Target, a cytoplasmic protein from a Nitrospinota bacterium: MSENATGSRPPYIPGTPEELDAVIAAPDNHEIVFENERVRVLRVTIQPGELEKEHTHKWESVFTIMSFPKLTYYNEKGEACAISEDRREGVPFWLGREGLHAVENHGDKPLEAIRVEIKD

Starting design, a 93-residue minibinder: PTEEQREALEEILELLKQAKETEDEDERDEIRDAIYDLRPYSEDDPALELAAILAIRPFRPAYRGRIDIYIEVAEAALSGDKTSAELLEIANQ

Predicted complex (target, then binder):
Amino acid sequence: MSENATGSRPPYIPGTPEELDAVIAAPDNHEIVFENERVRVLRVTIQPGELEKEHTHKWESVFTIMSFPKLTYYNEKGEACAISEDRREGVPFWLGREGLHAVENHGDKPLEAIRVEIKD
Amino acid sequence: PTEEQREALEEILELLKQAKETEDEDERDEIRDAIYDLRPYSEDDPALELAAILAIRPFRPAYRGRIDIYIEVAEAALSGDKTSAELLEIANQ
Repeated sequence: MSENATGSRPPYIPGTPEELDAVIAAPDNHEIVFENERVRVLRVTIQPGELEKEHTHKWESVFTIMSFPKLTYYNEKGEACAISEDRREGVPFWLGREGLHAVENHGDKPLEAIRVEIKD
Repeated sequence: PTEEQREALEEILELLKQAKETEDEDERDEIRDAIYDLRPYSEDDPALELAAILAIRPFRPAYRGRIDIYIEVAEAALSGDKTSAELLEIANQ
């Protein structure tokens, strides 16, 4: 549980190099499964015990978690951030643009999610 | 402008070298915060900006002990010989 988390969610900073985009910086965790001129759809996977490489998400998204283990979200300073308690498997939620961050899976099952990025 | 990015990264590089010689966690956190505050957030030179952004990485638990890589990234960016993609390859060794 992230009850001791004190970090703030990282703002997306205009000018962030494209090399830090999720699919480039953390390719093991972000697979493009569909893309057109309006959306990019990612399959997000983090294995038990895995910490993803730092990356950004330049677009706002609809995020749906299908397999939801215990996670820690680290902001750009490496501080743990609170994860909203109302998130549930199978229930979509909105995510704003994200600055540099990394998620660690402390659970015994993979994180599996679909992230629909809205281009614009 | 690029001069602002270069000056910031030079100061960041010195802070990384200081952190390499610092064992106290509170002092390392202060250095991390100083680096964070120096980042120029400019599109003028992507390689300089990337090196400044990545300079926070060695303060993460998973990257403890890898500070020499990020010193190398900063030095390579300042030399002007590397693209953003090449710097990221160094950072991900």

The target site includes a loop from Ile13 to Pro17, helical residues Glu19, Leu20, Ile24 and Ala25, and charged loop residues Glu54, Glu76 and Lys77. All structures, and all effects of replacements on binding, are computed rather than measured. Each binder variant is compared with the baseline, the best design so far.

## Variant 1

State how Leu50Phe, in helix 3, alters the interaction with the target.

Result: The predicted interaction is diminished. Neither the starting design nor the variant has a reliable modelled position on the target, so contacts cannot explain the loss.

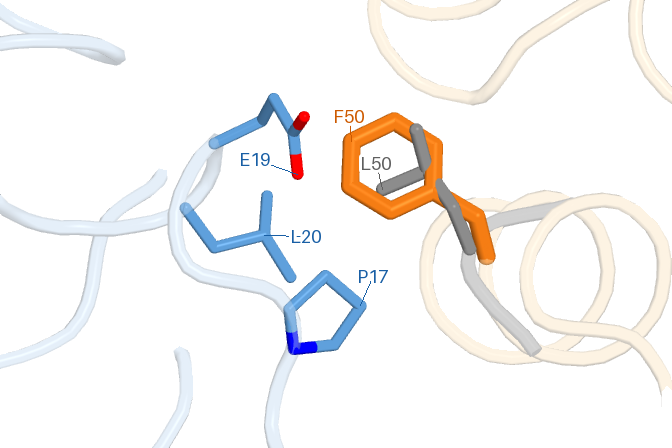
Leu50Phe near target Pro17, Glu19 and Leu20, with the old side chain gray, the new one orange and target residues blue. In every panel, a dashed line is a polar contact in that particular model; the description keeps to bonds found in a majority of the models.

## Variant 2

Claim: the Leu54Arg variant and the baseline bind about equally. True or false?

Result: False; the variant is predicted to bind worse. A charged side chain replaces a hydrophobic one in helix 3, but the binder's placement is too uncertain to show why this hurts.

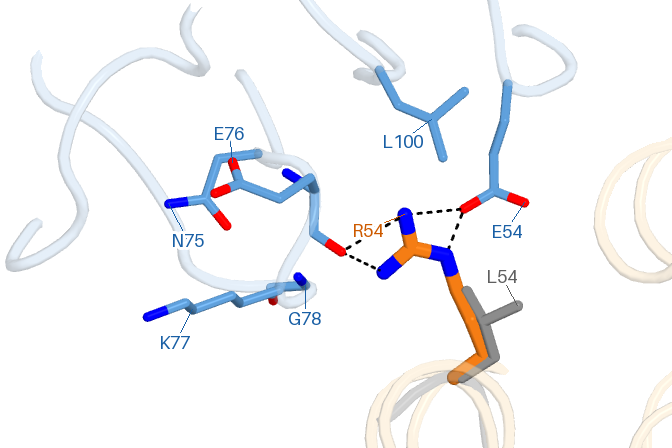
Leu54Arg near target Glu54, Glu76 and Lys77, with the old binder overlaid on the new pose.

## Variant 3

Tell me if Glu43Arg compromises binding.

Result: Yes, predicted binding is compromised. This reverses a charge in a binder loop, again without a trustworthy interface to interpret. The starting design remains the baseline.

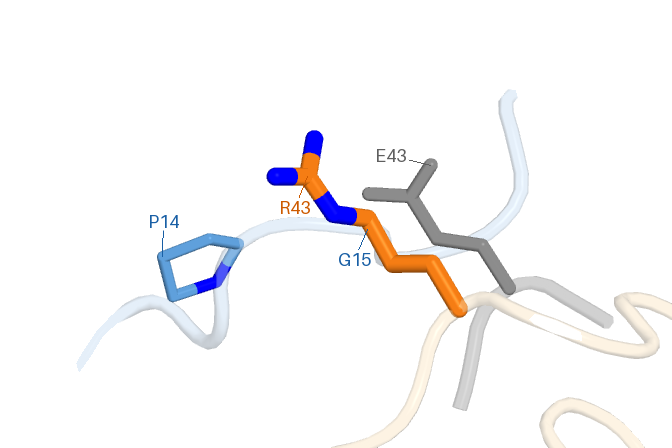
Glu43Arg beside target Pro14 and Gly15.

## Variant 4

Is Tyr41Met with Ile56Lys a gain-of-affinity combination?

Result: No, it reduces predicted affinity. A binder loop loses an aromatic ring and helix 3 gains a charge. Placement is still unresolved, and neither replacement can be blamed individually.

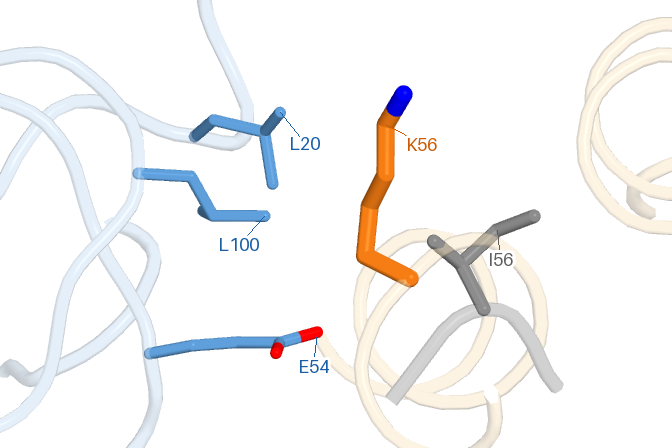
Ile56Lys near target Leu20, Glu54 and Leu100, with the old binder overlaid on the new pose.

## Variant 5

Tell me what Glu49Gln does to affinity for the target.

Result: It raises predicted affinity greatly. The binder now takes up a well-defined position, with its Gln49, in helix 3, against target Gly15 and Pro17. Glutamine keeps glutamate's size without its charge, so it is probably easier to bury against this uncharged loop. This becomes the baseline.

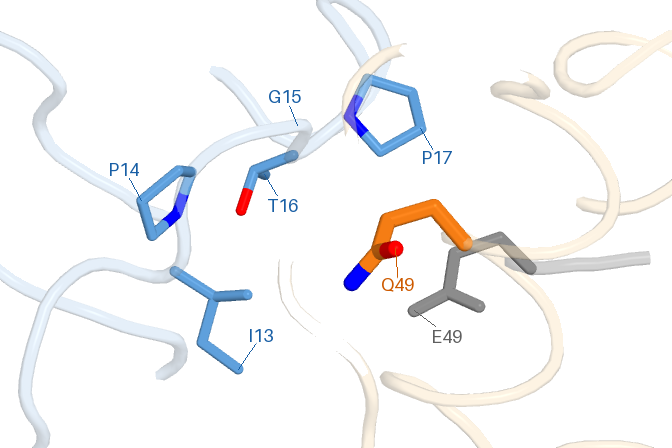
Glu49Gln beside the target loop from Ile13 to Pro17.

## Variant 6

State how Arg60Asn alters the interaction.

Result: The modelled interaction is enhanced. The binder's loop arginine touches target Lys77 and Gly78 and forms a salt bridge with target Glu54; asparagine keeps only the first two partners. Binder Tyr63 now packs against and hydrogen-bonds to target Glu54, while binder Asp33 loses its salt bridge to target Lys77. Removing a positive charge beside that lysine may outweigh the lost bridges. Asn60 is carried forward.

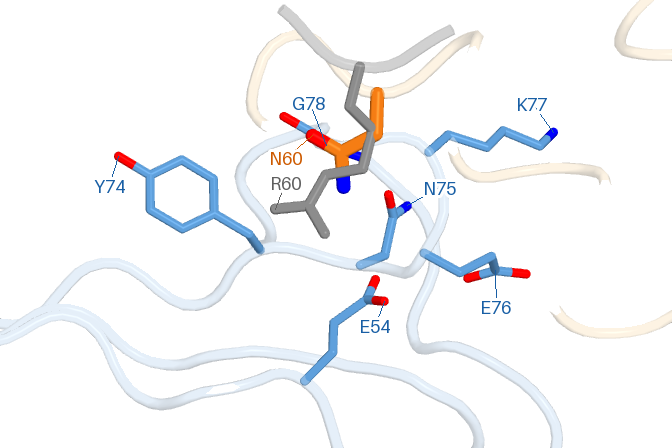
Arg60Asn near target Glu54, Lys77 and Gly78.

## Variant 7

Claim: the Arg39Phe variant and the baseline bind about equally. True or false?

Result: False; predicted binding is far worse. Binder Arg39, in a loop, forms a salt bridge with target Glu76, whereas phenylalanine finds no lasting partner. Other binder residues lose contacts with target Pro14, Pro17 and Leu20, suggesting that the bridge helps position the whole binder.

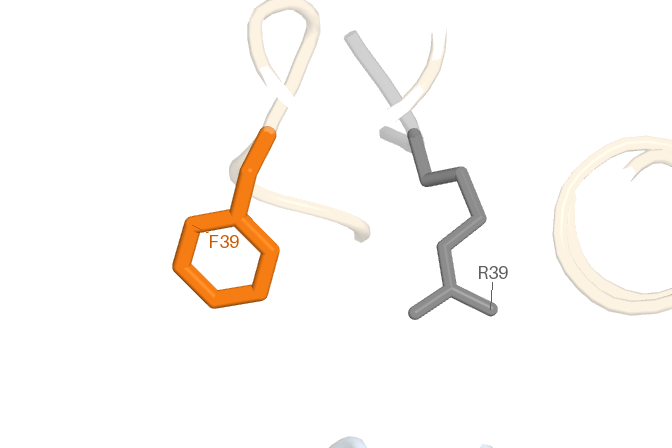
Arg39Phe, with the old binder overlaid on the new pose and no target residue near enough to draw.

## Variant 8

Tell me if Ala85Met with Leu88Phe compromises binding.

Result: It doesn't; it strengthens predicted binding. In helix 5, binder Met85 keeps alanine's contact with target Glu19 and adds a backbone hydrogen bond to it. Binder Phe88 keeps leucine's contacts with target Glu19 and Leu20 and also reaches Ala25.

Binder Tyr63 loses its hydrogen bond, and binder Ser84 leaves target Pro17. Fuller coverage of the target's helical patch may compensate, though neither replacement can take sole credit. Both join the baseline.

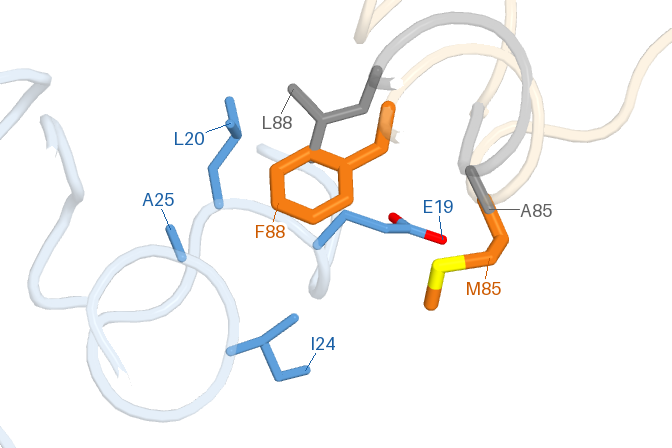
Ala85Met and Leu88Phe near target Glu19, Leu20, Ile24 and Ala25.

## Variant 9

Is Met85Glu with Phe88Lys a gain-of-affinity combination?

Result: No, it sharply reduces computed affinity. Binder Glu85 brings a negative charge close to target Glu19 in place of packing and a hydrogen bond. Binder Lys88 only grazes that glutamate and loses target Leu20 and Ala25. Repulsion and lost nonpolar contact could both contribute, despite new packing between binder Ile56 and target Lys77.

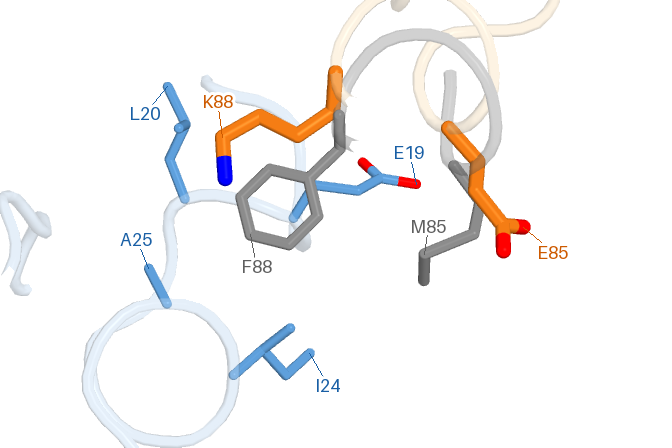
Met85Glu and Phe88Lys near target Glu19, Leu20, Ile24 and Ala25.

## Variant 10

Tell me what Leu50Trp does to affinity.

Result: It lowers predicted affinity greatly. Binder Leu50 rests against target Pro17 and Leu20, but tryptophan retains only the proline. Binder Phe88 also loses target Leu20. The double ring may be too bulky for the surfaces to fit closely.

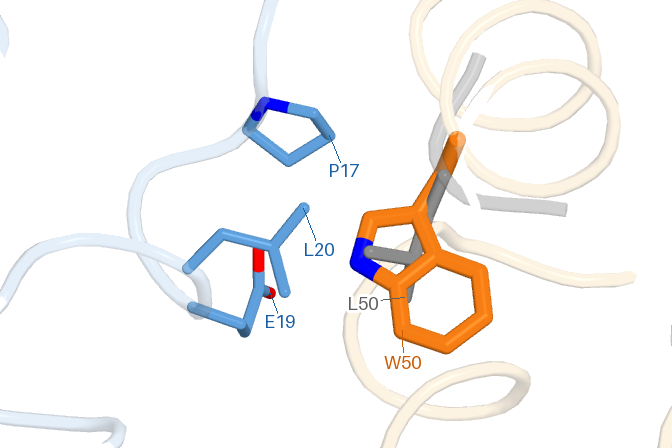
Leu50Trp near target Pro17, Glu19 and Leu20.

## Variant 11

State how Leu50Tyr alters the interaction.

Result: It leaves the predicted interaction essentially unaltered. Tyrosine keeps target Pro17 and Leu20 and adds Glu19, while binder Pro46 gains contact with target Pro17. Binder Phe88, however, loses target Leu20 and Ala25, so gains and losses may cancel. The baseline keeps Leu50.

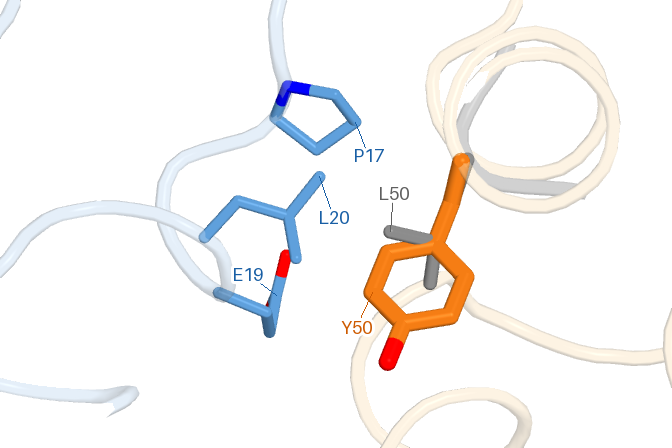
Leu50Tyr near target Pro17, Glu19 and Leu20.

## Variant 12

Claim: the Tyr63Arg variant and the baseline bind about equally. True or false?

Result: False; the variant is expected to bind far worse. The binder's loop tyrosine only brushes target Glu54. Arginine forms a salt bridge with it, touches target Leu51 and hydrogen-bonds to the backbone of target Glu52.

Elsewhere, binder Arg39 loses its bridge to target Glu76, and binder Gln49 its hydrogen bond to the backbone of target Pro14. These losses apparently outweigh both the local gains and the relief of a like-charge approach between binder Arg32 and target Lys77.

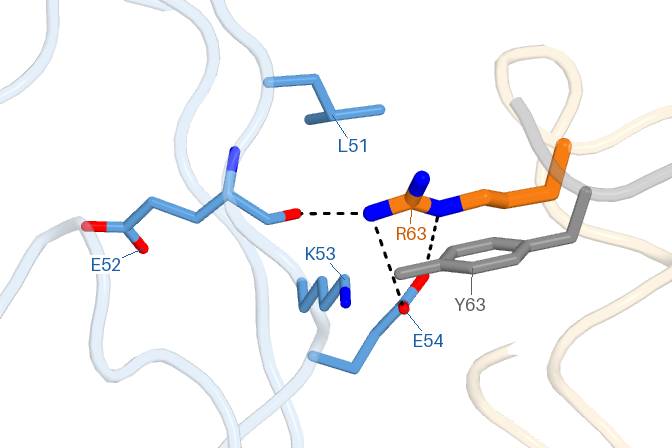
Tyr63Arg near target Leu51, Glu52 and Glu54, with the old binder overlaid on the new pose.

## Variant 13

Tell me if Ile53Gln compromises binding.

Result: It doesn't; modelled binding strengthens. In helix 3, glutamine keeps isoleucine's contacts with target Ile13, Thr16 and Leu20, gives up target Leu100, and adds a hydrogen bond to target Thr16. Providing a partner for this polar residue amid nonpolar neighbours plausibly explains the gain. Gln53 joins the baseline.

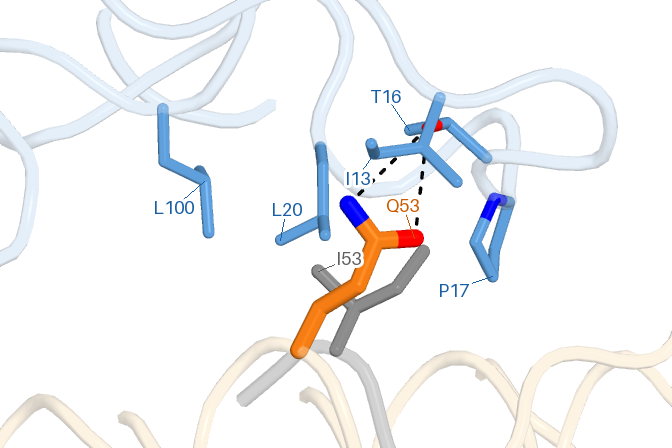
Ile53Gln among target Ile13, Thr16, Leu20 and Leu100.

## Variant 14

Is Leu50Ile a gain-of-affinity replacement?

Result: No, predicted affinity is about unchanged. Isoleucine, similar in size and hydrophobicity, still touches target Pro17 and Leu20. Binder Leu54 loses target Leu20 at little apparent cost. The baseline stays.

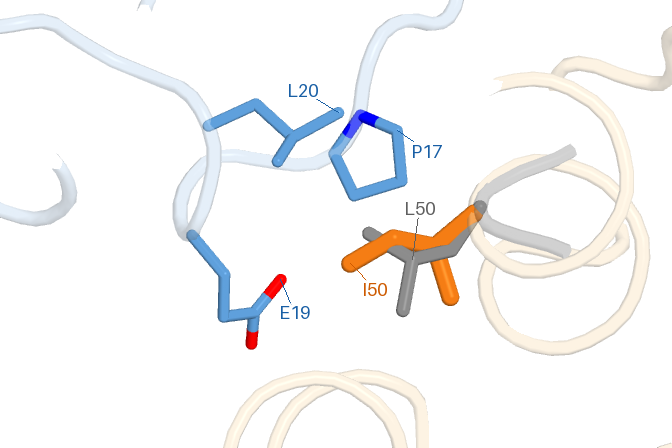
Leu50Ile near target Pro17, Glu19 and Leu20.

## Variant 15

Tell me what Glu43Asp with Phe88Leu does to affinity.

Result: The pair lowers computed affinity greatly. Binder Glu43 lies against target Pro14 and Gly15, while the shorter aspartate scarcely reaches the glycine. Binder Phe88 now covers target Glu19, Leu20, Ile24 and Ala25, of which leucine keeps only Glu19. Other contacts also shift. Shortening both side chains may loosen the fit, but their effects are not separated.

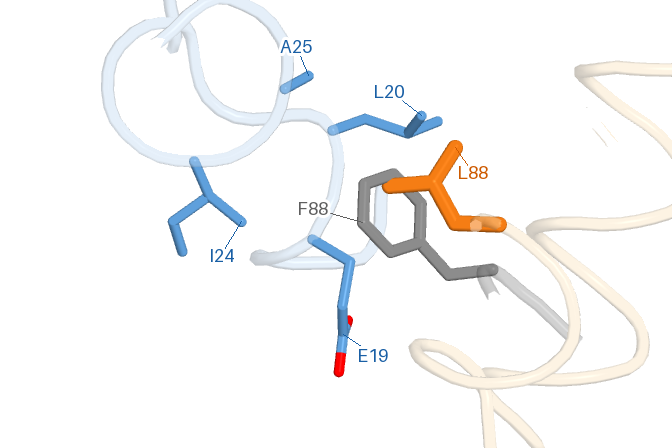
Phe88Leu near target Glu19, Leu20, Ile24 and Ala25.

## Variant 16

State how Phe88Ala alters the interaction.

Result: The predicted interaction is about the same. Alanine touches only target Glu19, and binder Leu54 loses target Leu20. The contacts do not explain this tolerance. It suggests that the ring is dispensable, and casts suspicion on Glu43Asp in the previous variant without proving it responsible. The baseline keeps Phe88.

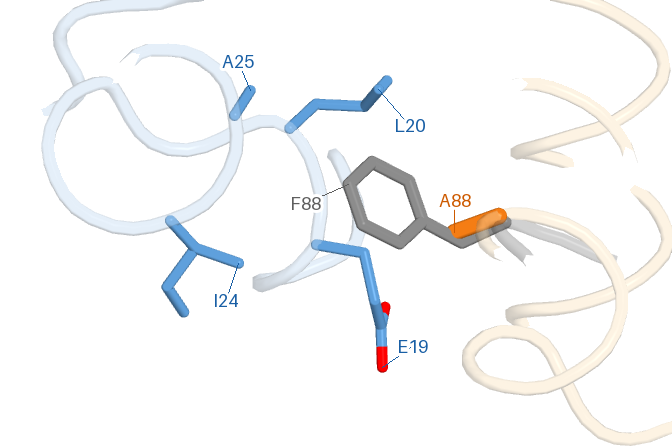
Phe88Ala near target Glu19, Leu20, Ile24 and Ala25.

## Variant 17

Claim: the Phe88Met variant and the baseline bind about equally. True or false?

Result: True, they are predicted to bind about equally. Methionine retains target Glu19 and Leu20 but not Ile24 or Ala25, and binder Leu54 and Met85 lose some packing. Full coverage of this patch again seems unnecessary. The baseline is unchanged.

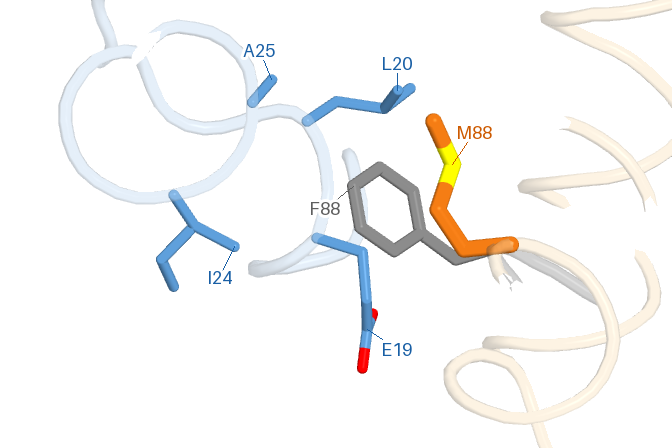
Phe88Met near target Glu19, Leu20, Ile24 and Ala25.

## Variant 18

Tell me if Phe88Lys compromises binding.

Result: Yes, predicted binding is severely compromised. Lysine touches only target Glu19, without forming a salt bridge, and binder Gln53 loses target Leu20. Since alanine is tolerated, the likely problem is an uncompensated charge beside a nonpolar patch, more than the missing ring.

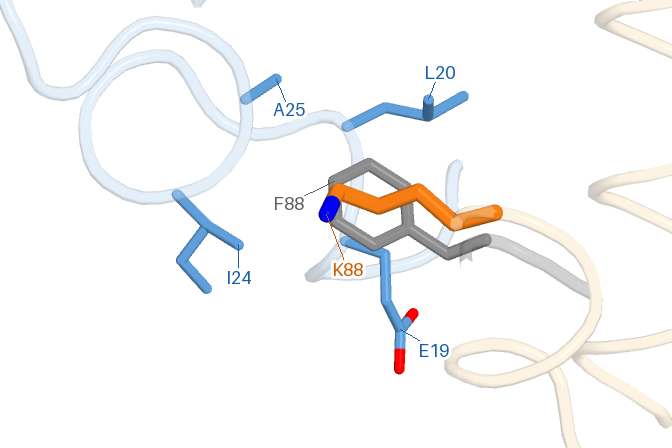
Phe88Lys near target Glu19, Leu20, Ile24 and Ala25.

## The resulting design

The best design carries Glu49Gln, Ile53Gln, Arg60Asn, Ala85Met and Leu88Phe. It has a confidently modelled interface and is predicted to bind far better than the start.

Final sequence: PTEEQREALEEILELLKQAKETEDEDERDEIRDAIYDLRPYSEDDPALQLAAQLAIRPFNPAYRGRIDIYIEVAEAALSGDKTSMELFEIANQ

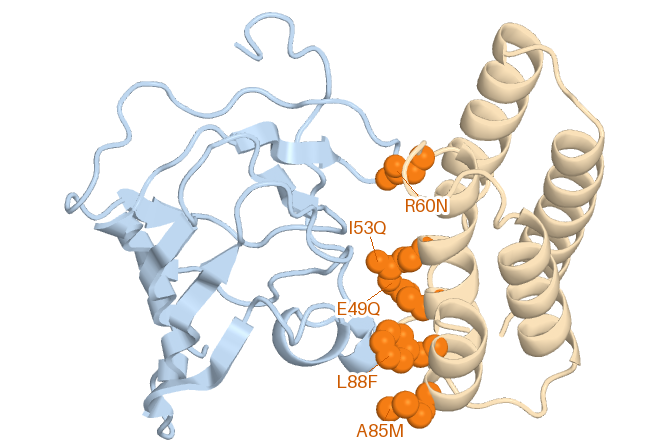
The final complex, with the target pale blue, the binder pale orange and side chains that differ from the start as orange spheres.

At the centre of the interface, the predictions favor neutral hydrogen-bonding side chains on helix 3: binder Gln49 for the backbone of target Pro14, and binder Gln53 for target Thr16. Binder position 50 does best touching both target Pro17 and Leu20, as leucine, isoleucine and tyrosine do.

Toward the charged loops, they favor binder Arg39 paired with target Glu76, and neutral binder Asn60 beside target Lys77. On helix 5, binder Met85 and Phe88 are favored as a pair, although alanine or methionine serves about equally at 88.

The predictions disfavor tryptophan at binder position 50, lysine at 88 and arginine at 63, whose new contacts come at the expense of existing ones. Binder Glu85 and Asp43 also deserve caution, though each appears only alongside another replacement.